Biochemist: The target is the aromatase from Nocardia tenerifensis. Which part of its surface does this 90-residue minibinder cover?

Target: MSEHTMNSIIIDAPTELVWSIANDLALWPRLFADEYESVRVLEAVPDRARFEVTTHPRDGKQYTWISERSMDHERLVATARRITLGPFRYMHIAHWITSDDAVSRLTWVQDFEMRADAPVTDTQMKAHIDRSSTANLLRHKEFIEAKVGAR

Starting binder: MSKSIEDLRKAFKGLAKEKEEELKKEESKSFEELLKLDKKYTDKYFKIVEEFGLGELDPELLHHAAVNLIFGNLEAFEKYAEEIVKKKEQ

Modelled complex:
Amino acid sequence: MSEHTMNSIIIDAPTELVWSIANDLALWPRLFADEYESVRVLEAVPDRARFEVTTHPRDGKQYTWISERSMDHERLVATARRITLGPFRYMHIAHWITSDDAVSRLTWVQDFEMRADAPVTDTQMKAHIDRSSTANLLRHKEFIEAKVGAR
Amino acid sequence: MSKSIEDLRKAFKGLAKEKEEELKKEESKSFEELLKLDKKYTDKYFKIVEEFGLGELDPELLHHAAVNLIFGNLEAFEKYAEEIVKKKEQ
Repeated sequence: MSEHTMNSIIIDAPTELVWSIANDLALWPRLFADEYESVRVLEAVPDRARFEVTTHPRDGKQYTWISERSMDHERLVATARRITLGPFRYMHIAHWITSDDAVSRLTWVQDFEMRADAPVTDTQMKAHIDRSSTANLLRHKEFIEAKVGAR
Repeated sequence: MSKSIEDLRKAFKGLAKEKEEELKKEESKSFEELLKLDKKYTDKYFKIVEEFGLGELDPELLHHAAVNLIFGNLEAFEKYAEEIVKKKEQ
């Protein structure tokens, strides 16, 4: 059974700054600090990247996967998927920014389904993704707002 | 000319059919080719969103539909597309 998630946060910063930071893969170990140890860019142009994510070791286990991300810099929409699927039948992500009265709203959606032999259910993975997205969006907010405040 | 709900359904179904024909080609695609395809479907989909005034309707639903069209989960896309149509009718 497929599942979906949506998580968002308000960031007190201009949309162009939020967009540029959120799409800077070199910053992802800071922006996703609780999960991502490293991100390695495999191929990139301004509008598309293929990259490898490696997680922090946890209980002696560490995961690596490849994803692709496309960025529409005019609409402020990014779409992404996992290429190496691991436990997923598919994992599709959209990420966008809207402006609301001089602040920005950063929103993530995920659409996914777990393989029948996956170690967790779709519902369990949805709960995990909601918790991690909430934490990671807060980290995005804190990082970006600190840059505005340091001016 | 006023744009009907049936025009919206036809637009979504036409886009799904176009993507289905692309998927049937069963060929490996280069990074640059994937860039062009992702841009193509992003642009076509969001032009429908703009043309039919859908932008404020349900942004979560609009983006769930977008990502499934672009990455070729057409069963999911058509499900979300029909939910969009139903919300537009309200």

Structural biologist: Mostly a face of beta strands. Binder helix 2 lies along a charged stretch that includes the target's Asp47, Arg48 and Arg75, while helix 3 covers its Val77, Thr79, His92 and Trp96. All the structures and binding outcomes here are computed, not measured. Each round mutates the parent, meaning the best binder so far.

Biochemist: Round 1 changes phenylalanine 31 to tyrosine and histidine 64 to phenylalanine. Phe31 rests on the target's Glu43, Val45, Arg48, Ala49 and Arg50; His64 touches its His4 and Val109 and hydrogen-bonds to its Asp111. Is the predicted association weaker or stronger?

Structural biologist: Far weaker, with no reliable placement of the binder. Phenylalanine cannot keep that hydrogen bond, but either mutation could be responsible.

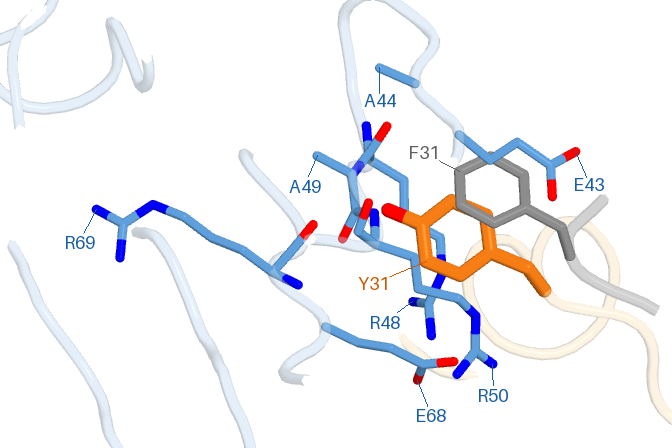
Phenylalanine 31 to tyrosine on the parent's pose, with the old side chain gray, the new one orange, and target residues including Glu43, Arg48 and Arg50 blue. Throughout, dashed lines are the polar contacts of just the one model drawn; a bond that most other predictions lack is treated as absent in the text.

Biochemist: Round 2 pairs phenylalanine 31 to lysine with glutamate 60 to glycine. Glu60 lies against the target's Met6. Would this variant beat the parent?

Structural biologist: Probably not; it is predicted to fall far short. Lys31 makes a salt bridge to the target's Glu43 but loses the ring's broad packing, and Gly60 only grazes its Met6 and Val109. Glycine may also loosen helix 3.

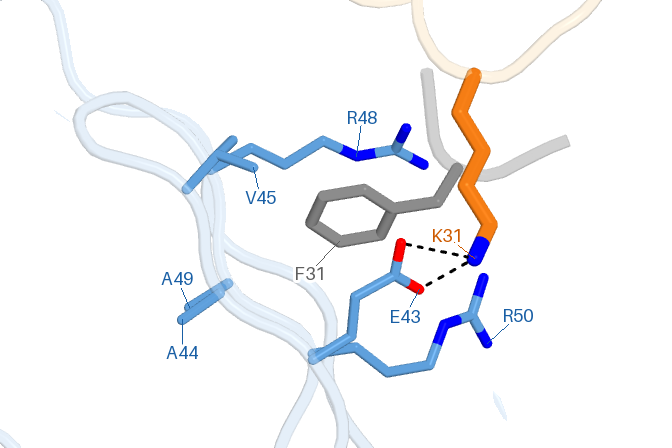
Phenylalanine 31 to lysine, near the target's Glu43, Val45 and Arg50.

Biochemist: Round 3 combines lysine 47 to glutamate with isoleucine 70 to serine. Lys47 brushes the target's Arg75, and Ile70 sits on its Thr79. Is this a predicted improvement?

Structural biologist: No, a large step backward. Glu47 has no lasting contact, Ser70 hardly reaches the target's Thr79, and the binder's Asp38 loses a hydrogen bond. Lost hydrophobic cover is plausible, though the two effects cannot be separated.

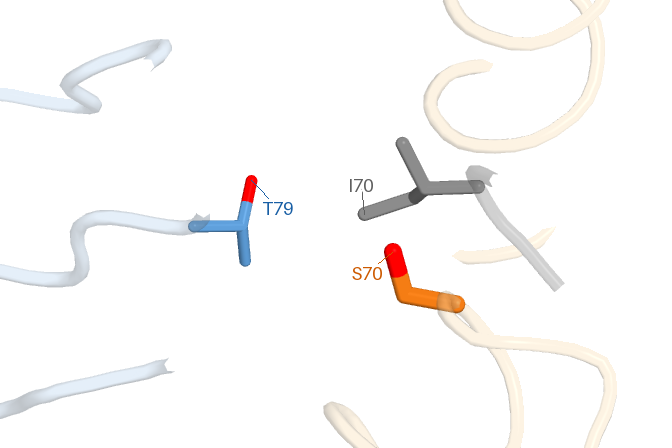
Isoleucine 70 to serine, beside the target's Thr79.

Biochemist: Round 4 takes phenylalanine 31 to asparagine and aspartate 43 to glutamate. Asp43 forms a salt bridge with the target's Arg75. Should that enhance or reduce affinity?

Structural biologist: It is expected to reduce it sharply, and no trustworthy pose emerges. Glutamate keeps the charge, so I suspect the missing ring, without proof.

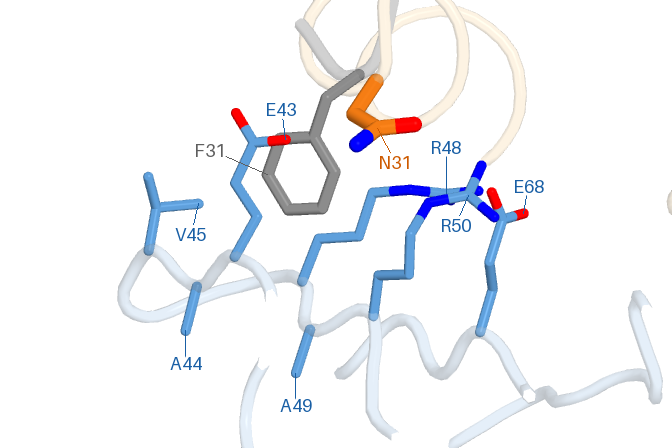
Phenylalanine 31 to asparagine on the parent's pose, near the target's Glu43, Val45 and Arg48.

Biochemist: Round 5 is phenylalanine 31 to tyrosine alone, in that patch around the target's Val45. What happens to binding strength?

Structural biologist: Predicted strength decreases. The binder shifts, Tyr31 meets the target's Glu68 instead, and the binder's Asp38 loses its bonds to the target's Arg48 and Ser70. The original patch seems to accommodate the added hydroxyl poorly.

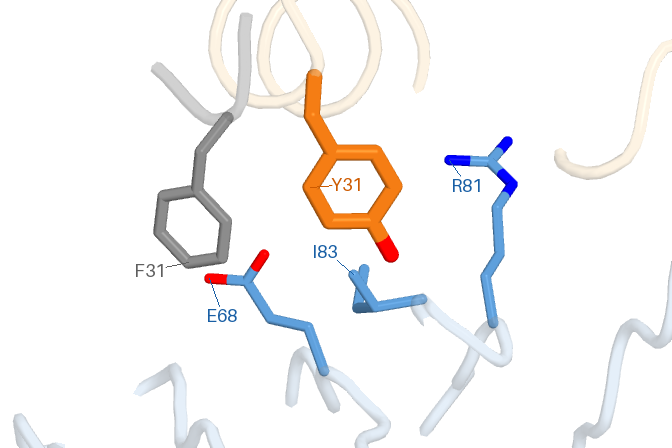
Phenylalanine 31 to tyrosine, with the old binder overlaid on the new pose, near the target's Glu68 and Arg81.

Biochemist: Round 6 changes lysine 39 to asparagine. Lys39 has a salt bridge with the target's Asp47. Could this weaken the interaction?

Structural biologist: Unlikely; the prediction is stronger binding, and this becomes the parent. Asn39 only skims the target's Asp47, while the binder's Asn68 gains a hydrogen bond to its Asp111. Exposed salt bridges often contribute little, and the binder may seat better without this one.

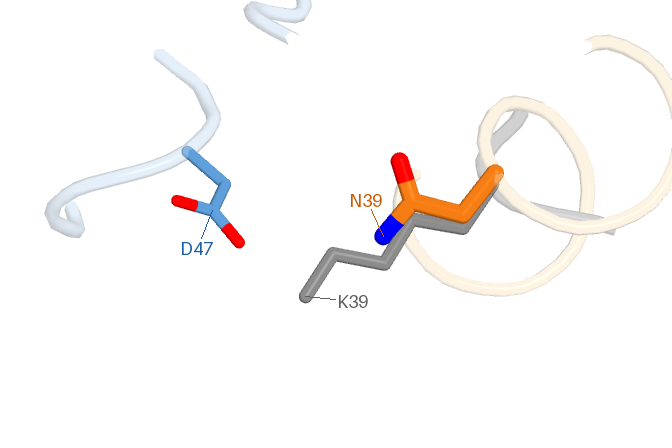
Lysine 39 to asparagine, beside the target's Asp47.

Biochemist: Round 7 is leucine 61 to tyrosine. Leu61, in helix 3, has no consistent target contact. Does the modelled association weaken or strengthen?

Structural biologist: It weakens greatly. Tyr61 makes no lasting contact either. The binder's Glu60 leaves the target's Trp96, and its Glu32 nears the like-charged target Glu43, but the contacts hardly explain so large a loss.

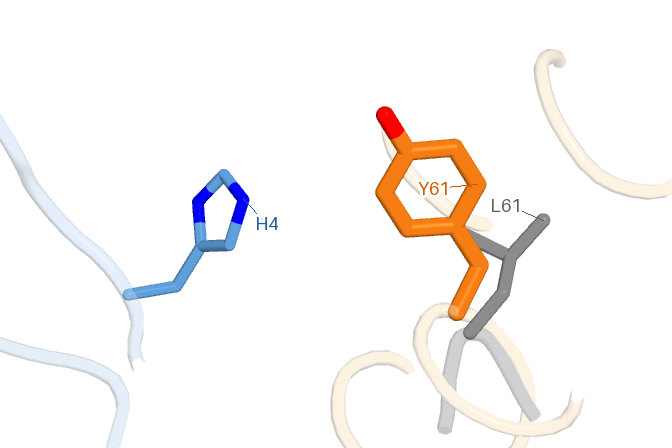
Leucine 61 to tyrosine, near the target's His4.

Biochemist: Round 8 has leucine 35 to methionine and aspartate 43 to proline. Leu35 leans on the target's Asp47 and Arg48, and Asp43 pairs with its Arg75. If built, would it outdo the parent?

Structural biologist: Probably not; it is computed to be far worse, with no dependable pose. Proline removes the charge and probably disrupts helix 2, though the methionine may contribute.

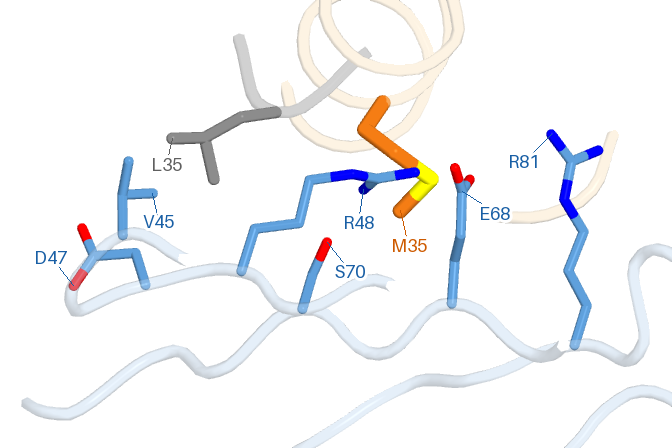
Leucine 35 to methionine on the parent's pose, near the target's Val45, Asp47 and Arg48.

Biochemist: Round 9 changes tyrosine 80 to isoleucine. From helix 4, Tyr80 touches and hydrogen-bonds to the target's Asp111. Do the predictions call it an improvement?

Structural biologist: No, a major setback. Ile80 loses contact, the binder shifts, and its Phe31 leaves the target's Glu43, Ala44 and Val45. Tyrosine's reach and hydroxyl seem to help hold the whole binder in register.

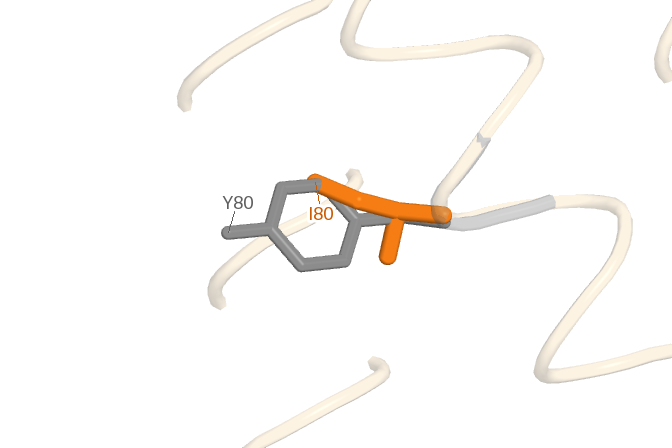
Tyrosine 80 to isoleucine, with the old binder overlaid on the new pose and no target residue close enough to draw.

Biochemist: Round 10 is threonine 42 to isoleucine. Thr42 lightly touches the target's Asp72 and Arg75. Is it expected to enhance or reduce affinity?

Structural biologist: To reduce it substantially. Ile42 packs against the target's Arg75, but the binder moves and Phe31 again slips from its patch. Extra hydrophobic bulk here may lever helix 2 out of place.

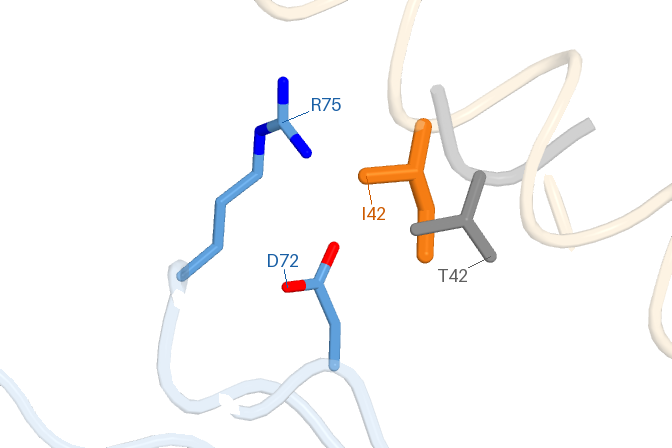
Threonine 42 to isoleucine, beside the target's Asp72 and Arg75.

Biochemist: Round 11 combines aspartate 38 to glutamate with glutamate 60 to alanine. Asp38 bonds to the target's Arg48 and Ser70, and Glu60 lies on its Met6 and Trp96. What is the effect on binding strength?

Structural biologist: Computed strength increases, making this the new parent. Glu38 keeps the salt bridge and hydrogen bond, despite approaching the target's Glu68. Ala60 still touches the target's Met6, and the binder's Leu34 now meets its Arg48. Longer reach at 38 could help, as could removing a charge from a hydrophobic spot, but neither is isolated.

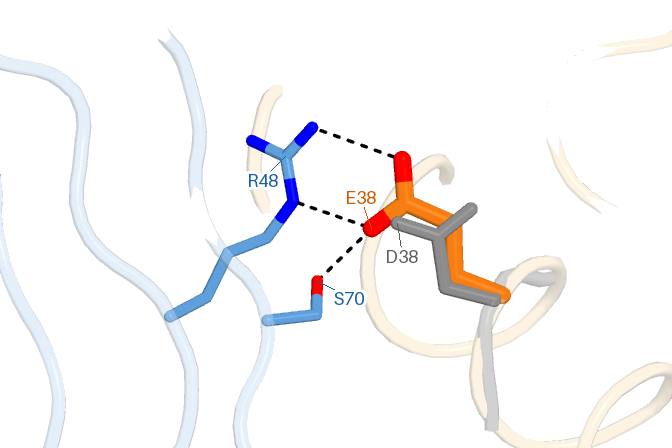
Aspartate 38 to glutamate, with the target's Arg48 and Ser70.

Biochemist: Round 12 tries phenylalanine 31 to tyrosine on this parent, where Phe31 occupies its usual patch. Could it weaken the interaction?

Structural biologist: Yes, severely, the model suggests. Tyr31 hydrogen-bonds to the target's Glu68, while the binder's Leu34, Leu35 and Glu38 all lose contacts. Satisfying the hydroxyl apparently costs helix 2 its fit.

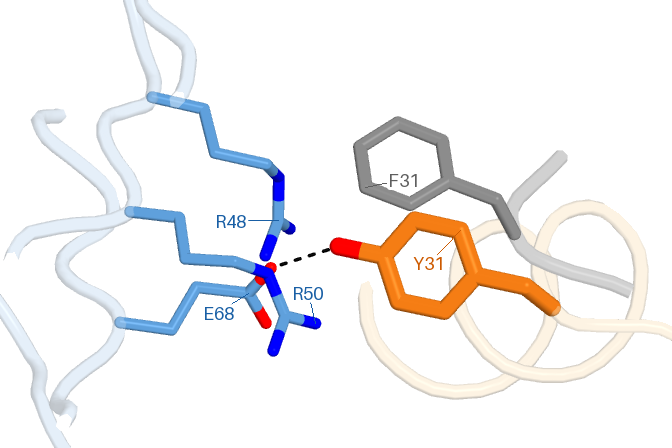
Phenylalanine 31 to tyrosine, with the old binder overlaid on the new pose, near the target's Arg48, Arg50 and Glu68.

Biochemist: Round 13 changes aspartate 43 to asparagine, at the salt bridge with the target's Arg75. Is the predicted association weaker or stronger?

Structural biologist: Neither, so the parent stays. Asn43 hydrogen-bonds to the same arginine, suggesting that a neutral polar partner is enough.

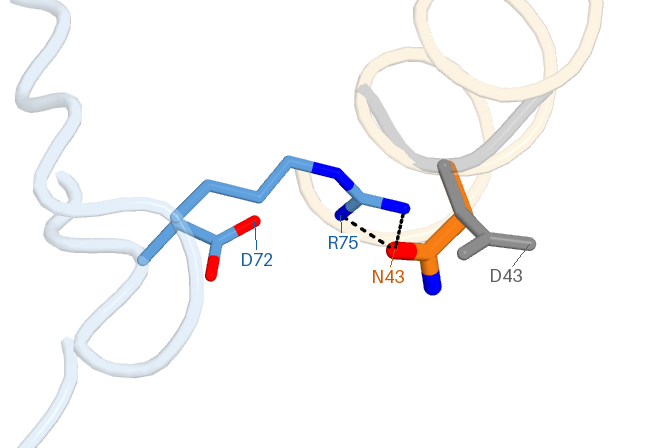
Aspartate 43 to asparagine, near the target's Asp72 and Arg75.

Biochemist: Round 14 pairs phenylalanine 46 to alanine with glutamate 56 to proline. Phe46 lies against the target's Arg75; Glu56 is in a loop without regular target contact. Would this beat the parent?

Structural biologist: Probably not; it is predicted to trail badly, with no credible pose. Aromatic rings pack well against arginine, and alanine cannot replace that surface, but this round alone cannot clear the proline.

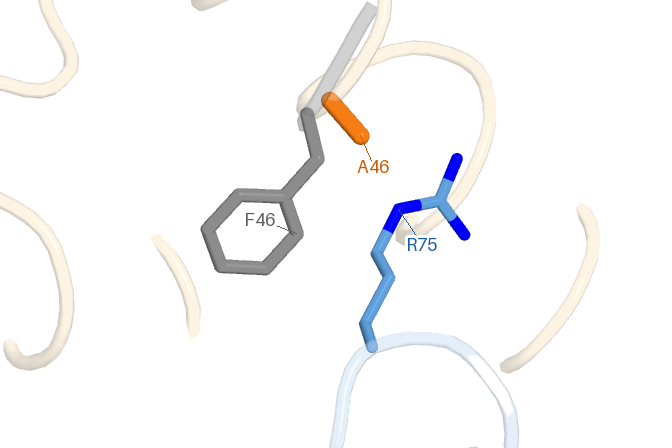
Phenylalanine 46 to alanine on the parent's pose, beside the target's Arg75.

Biochemist: Round 15 is asparagine 68 to histidine. Asn68 hydrogen-bonds to the target's His92 and Asp111. Is an improvement predicted?

Structural biologist: No, a step backward. His68 keeps the bond to the target's His92 and touches its Tyr90 and Asp111, but no longer hydrogen-bonds to that aspartate. The binder's Tyr80 also loses its packing there. The compact amide seems a better bridge.

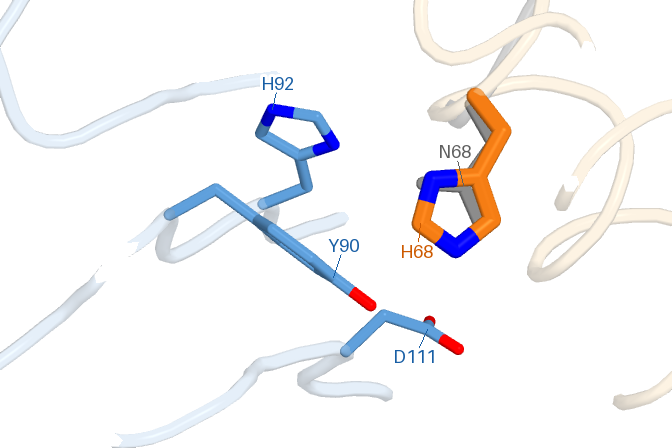
Asparagine 68 to histidine, among the target's Tyr90, His92 and Asp111.

Biochemist: Round 16 takes phenylalanine 31 to glutamine and phenylalanine 71 to tryptophan. Phe71 covers the target's Thr79, Ala80, Arg81 and His92. Would you expect enhanced or reduced affinity?

Structural biologist: Reduced, by prediction. Trp71 keeps those contacts and adds a hydrogen bond to the target's Ala80 backbone. Gln31 hydrogen-bonds to the target's Arg48 but covers less of the patch. That lost packing may be the cost; tryptophan's own effect is unknown.

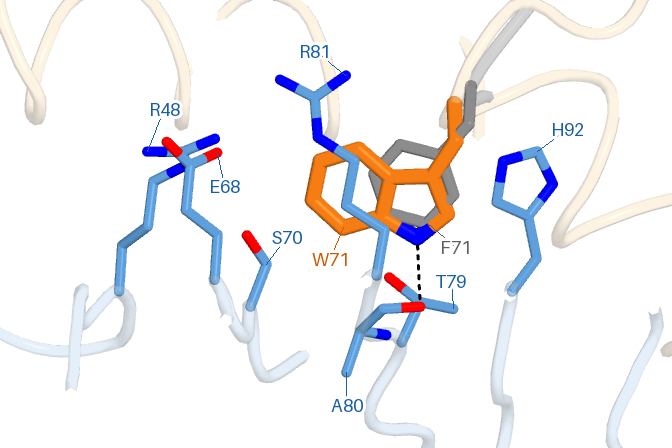
Phenylalanine 71 to tryptophan, near the target's Thr79, Ala80, Arg81 and His92.

Biochemist: Round 17 combines phenylalanine 31 to tyrosine with glutamate 38 to aspartate, shortening the partner of the target's Arg48 and Ser70. How does binding strength respond?

Structural biologist: The modelled strength drops steeply, and the binder finds no convincing position. Tyr31 already fares poorly with either acid at 38, making it the likelier cause.

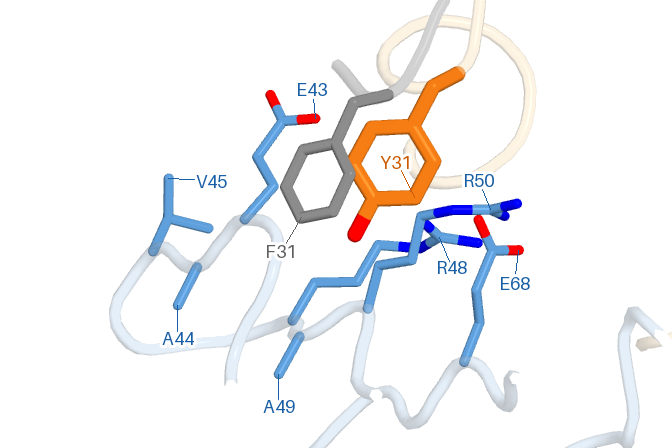
Phenylalanine 31 to tyrosine on the parent's pose, near the target's Val45, Arg48 and Glu68.

Biochemist: Round 18 is glutamate 56 to proline alone, at that loop position with no regular target contact. Could it weaken the interaction?

Structural biologist: Unlikely; predicted binding stays similar, and the parent is kept. Pro56 makes no lasting contact either. This points to the loss of Phe46 as the trouble in round 14.

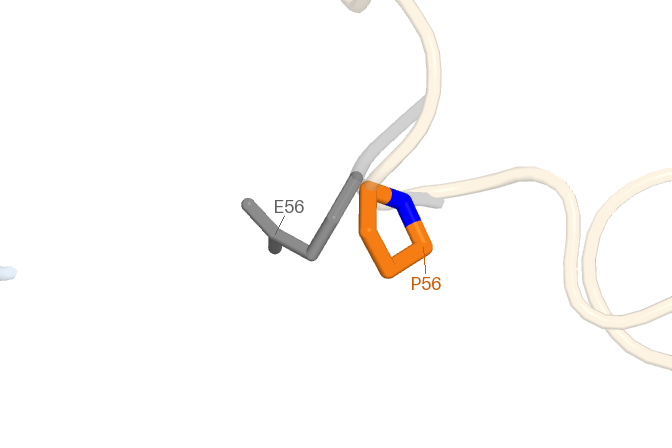
Glutamate 56 to proline, with no target residue close enough to draw.

Biochemist: Which design is best overall?

Structural biologist: The round 11 design, carrying lysine 39 to asparagine, aspartate 38 to glutamate and glutamate 60 to alanine. It is predicted to bind far better than the start, with a confidently modelled interface.

Final binder: MSKSIEDLRKAFKGLAKEKEEELKKEESKSFEELLKLENKYTDKYFKIVEEFGLGELDPALLHHAAVNLIFGNLEAFEKYAEEIVKKKEQ

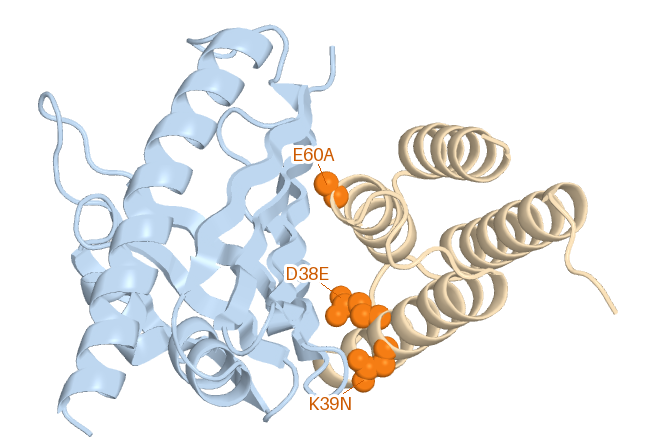
The whole final complex, with the target pale blue, the binder pale orange and side chains that differ from the start as orange spheres.

Biochemist: So what does this target want from a binder?

Structural biologist: On helix 2, the predictions favor phenylalanine at 31 for the patch around the target's Val45, and an acid at 38 for its Arg48 and Ser70. The target's Arg75 suits an aromatic ring at binder position 46 and aspartate or asparagine at 43. At 39, asparagine is preferred to lysine.

Further along, they favor keeping the binder's His64, Asn68 and Tyr80, all hydrogen-bonding to the target's Asp111, though His64 is never changed alone. The binder's Val67 and Phe71 cover the target's Thr79 and His92, and Ala60, adopted together with Glu38, fits against its Met6.

They argue against tyrosine at binder positions 31 and 61, isoleucine at 42 and 80, and histidine at 68. Polar replacements for Phe31 and proline within helix 2 also look risky, though they appear only in paired mutations. A new contact seems worth little if it unseats the rest of the interface.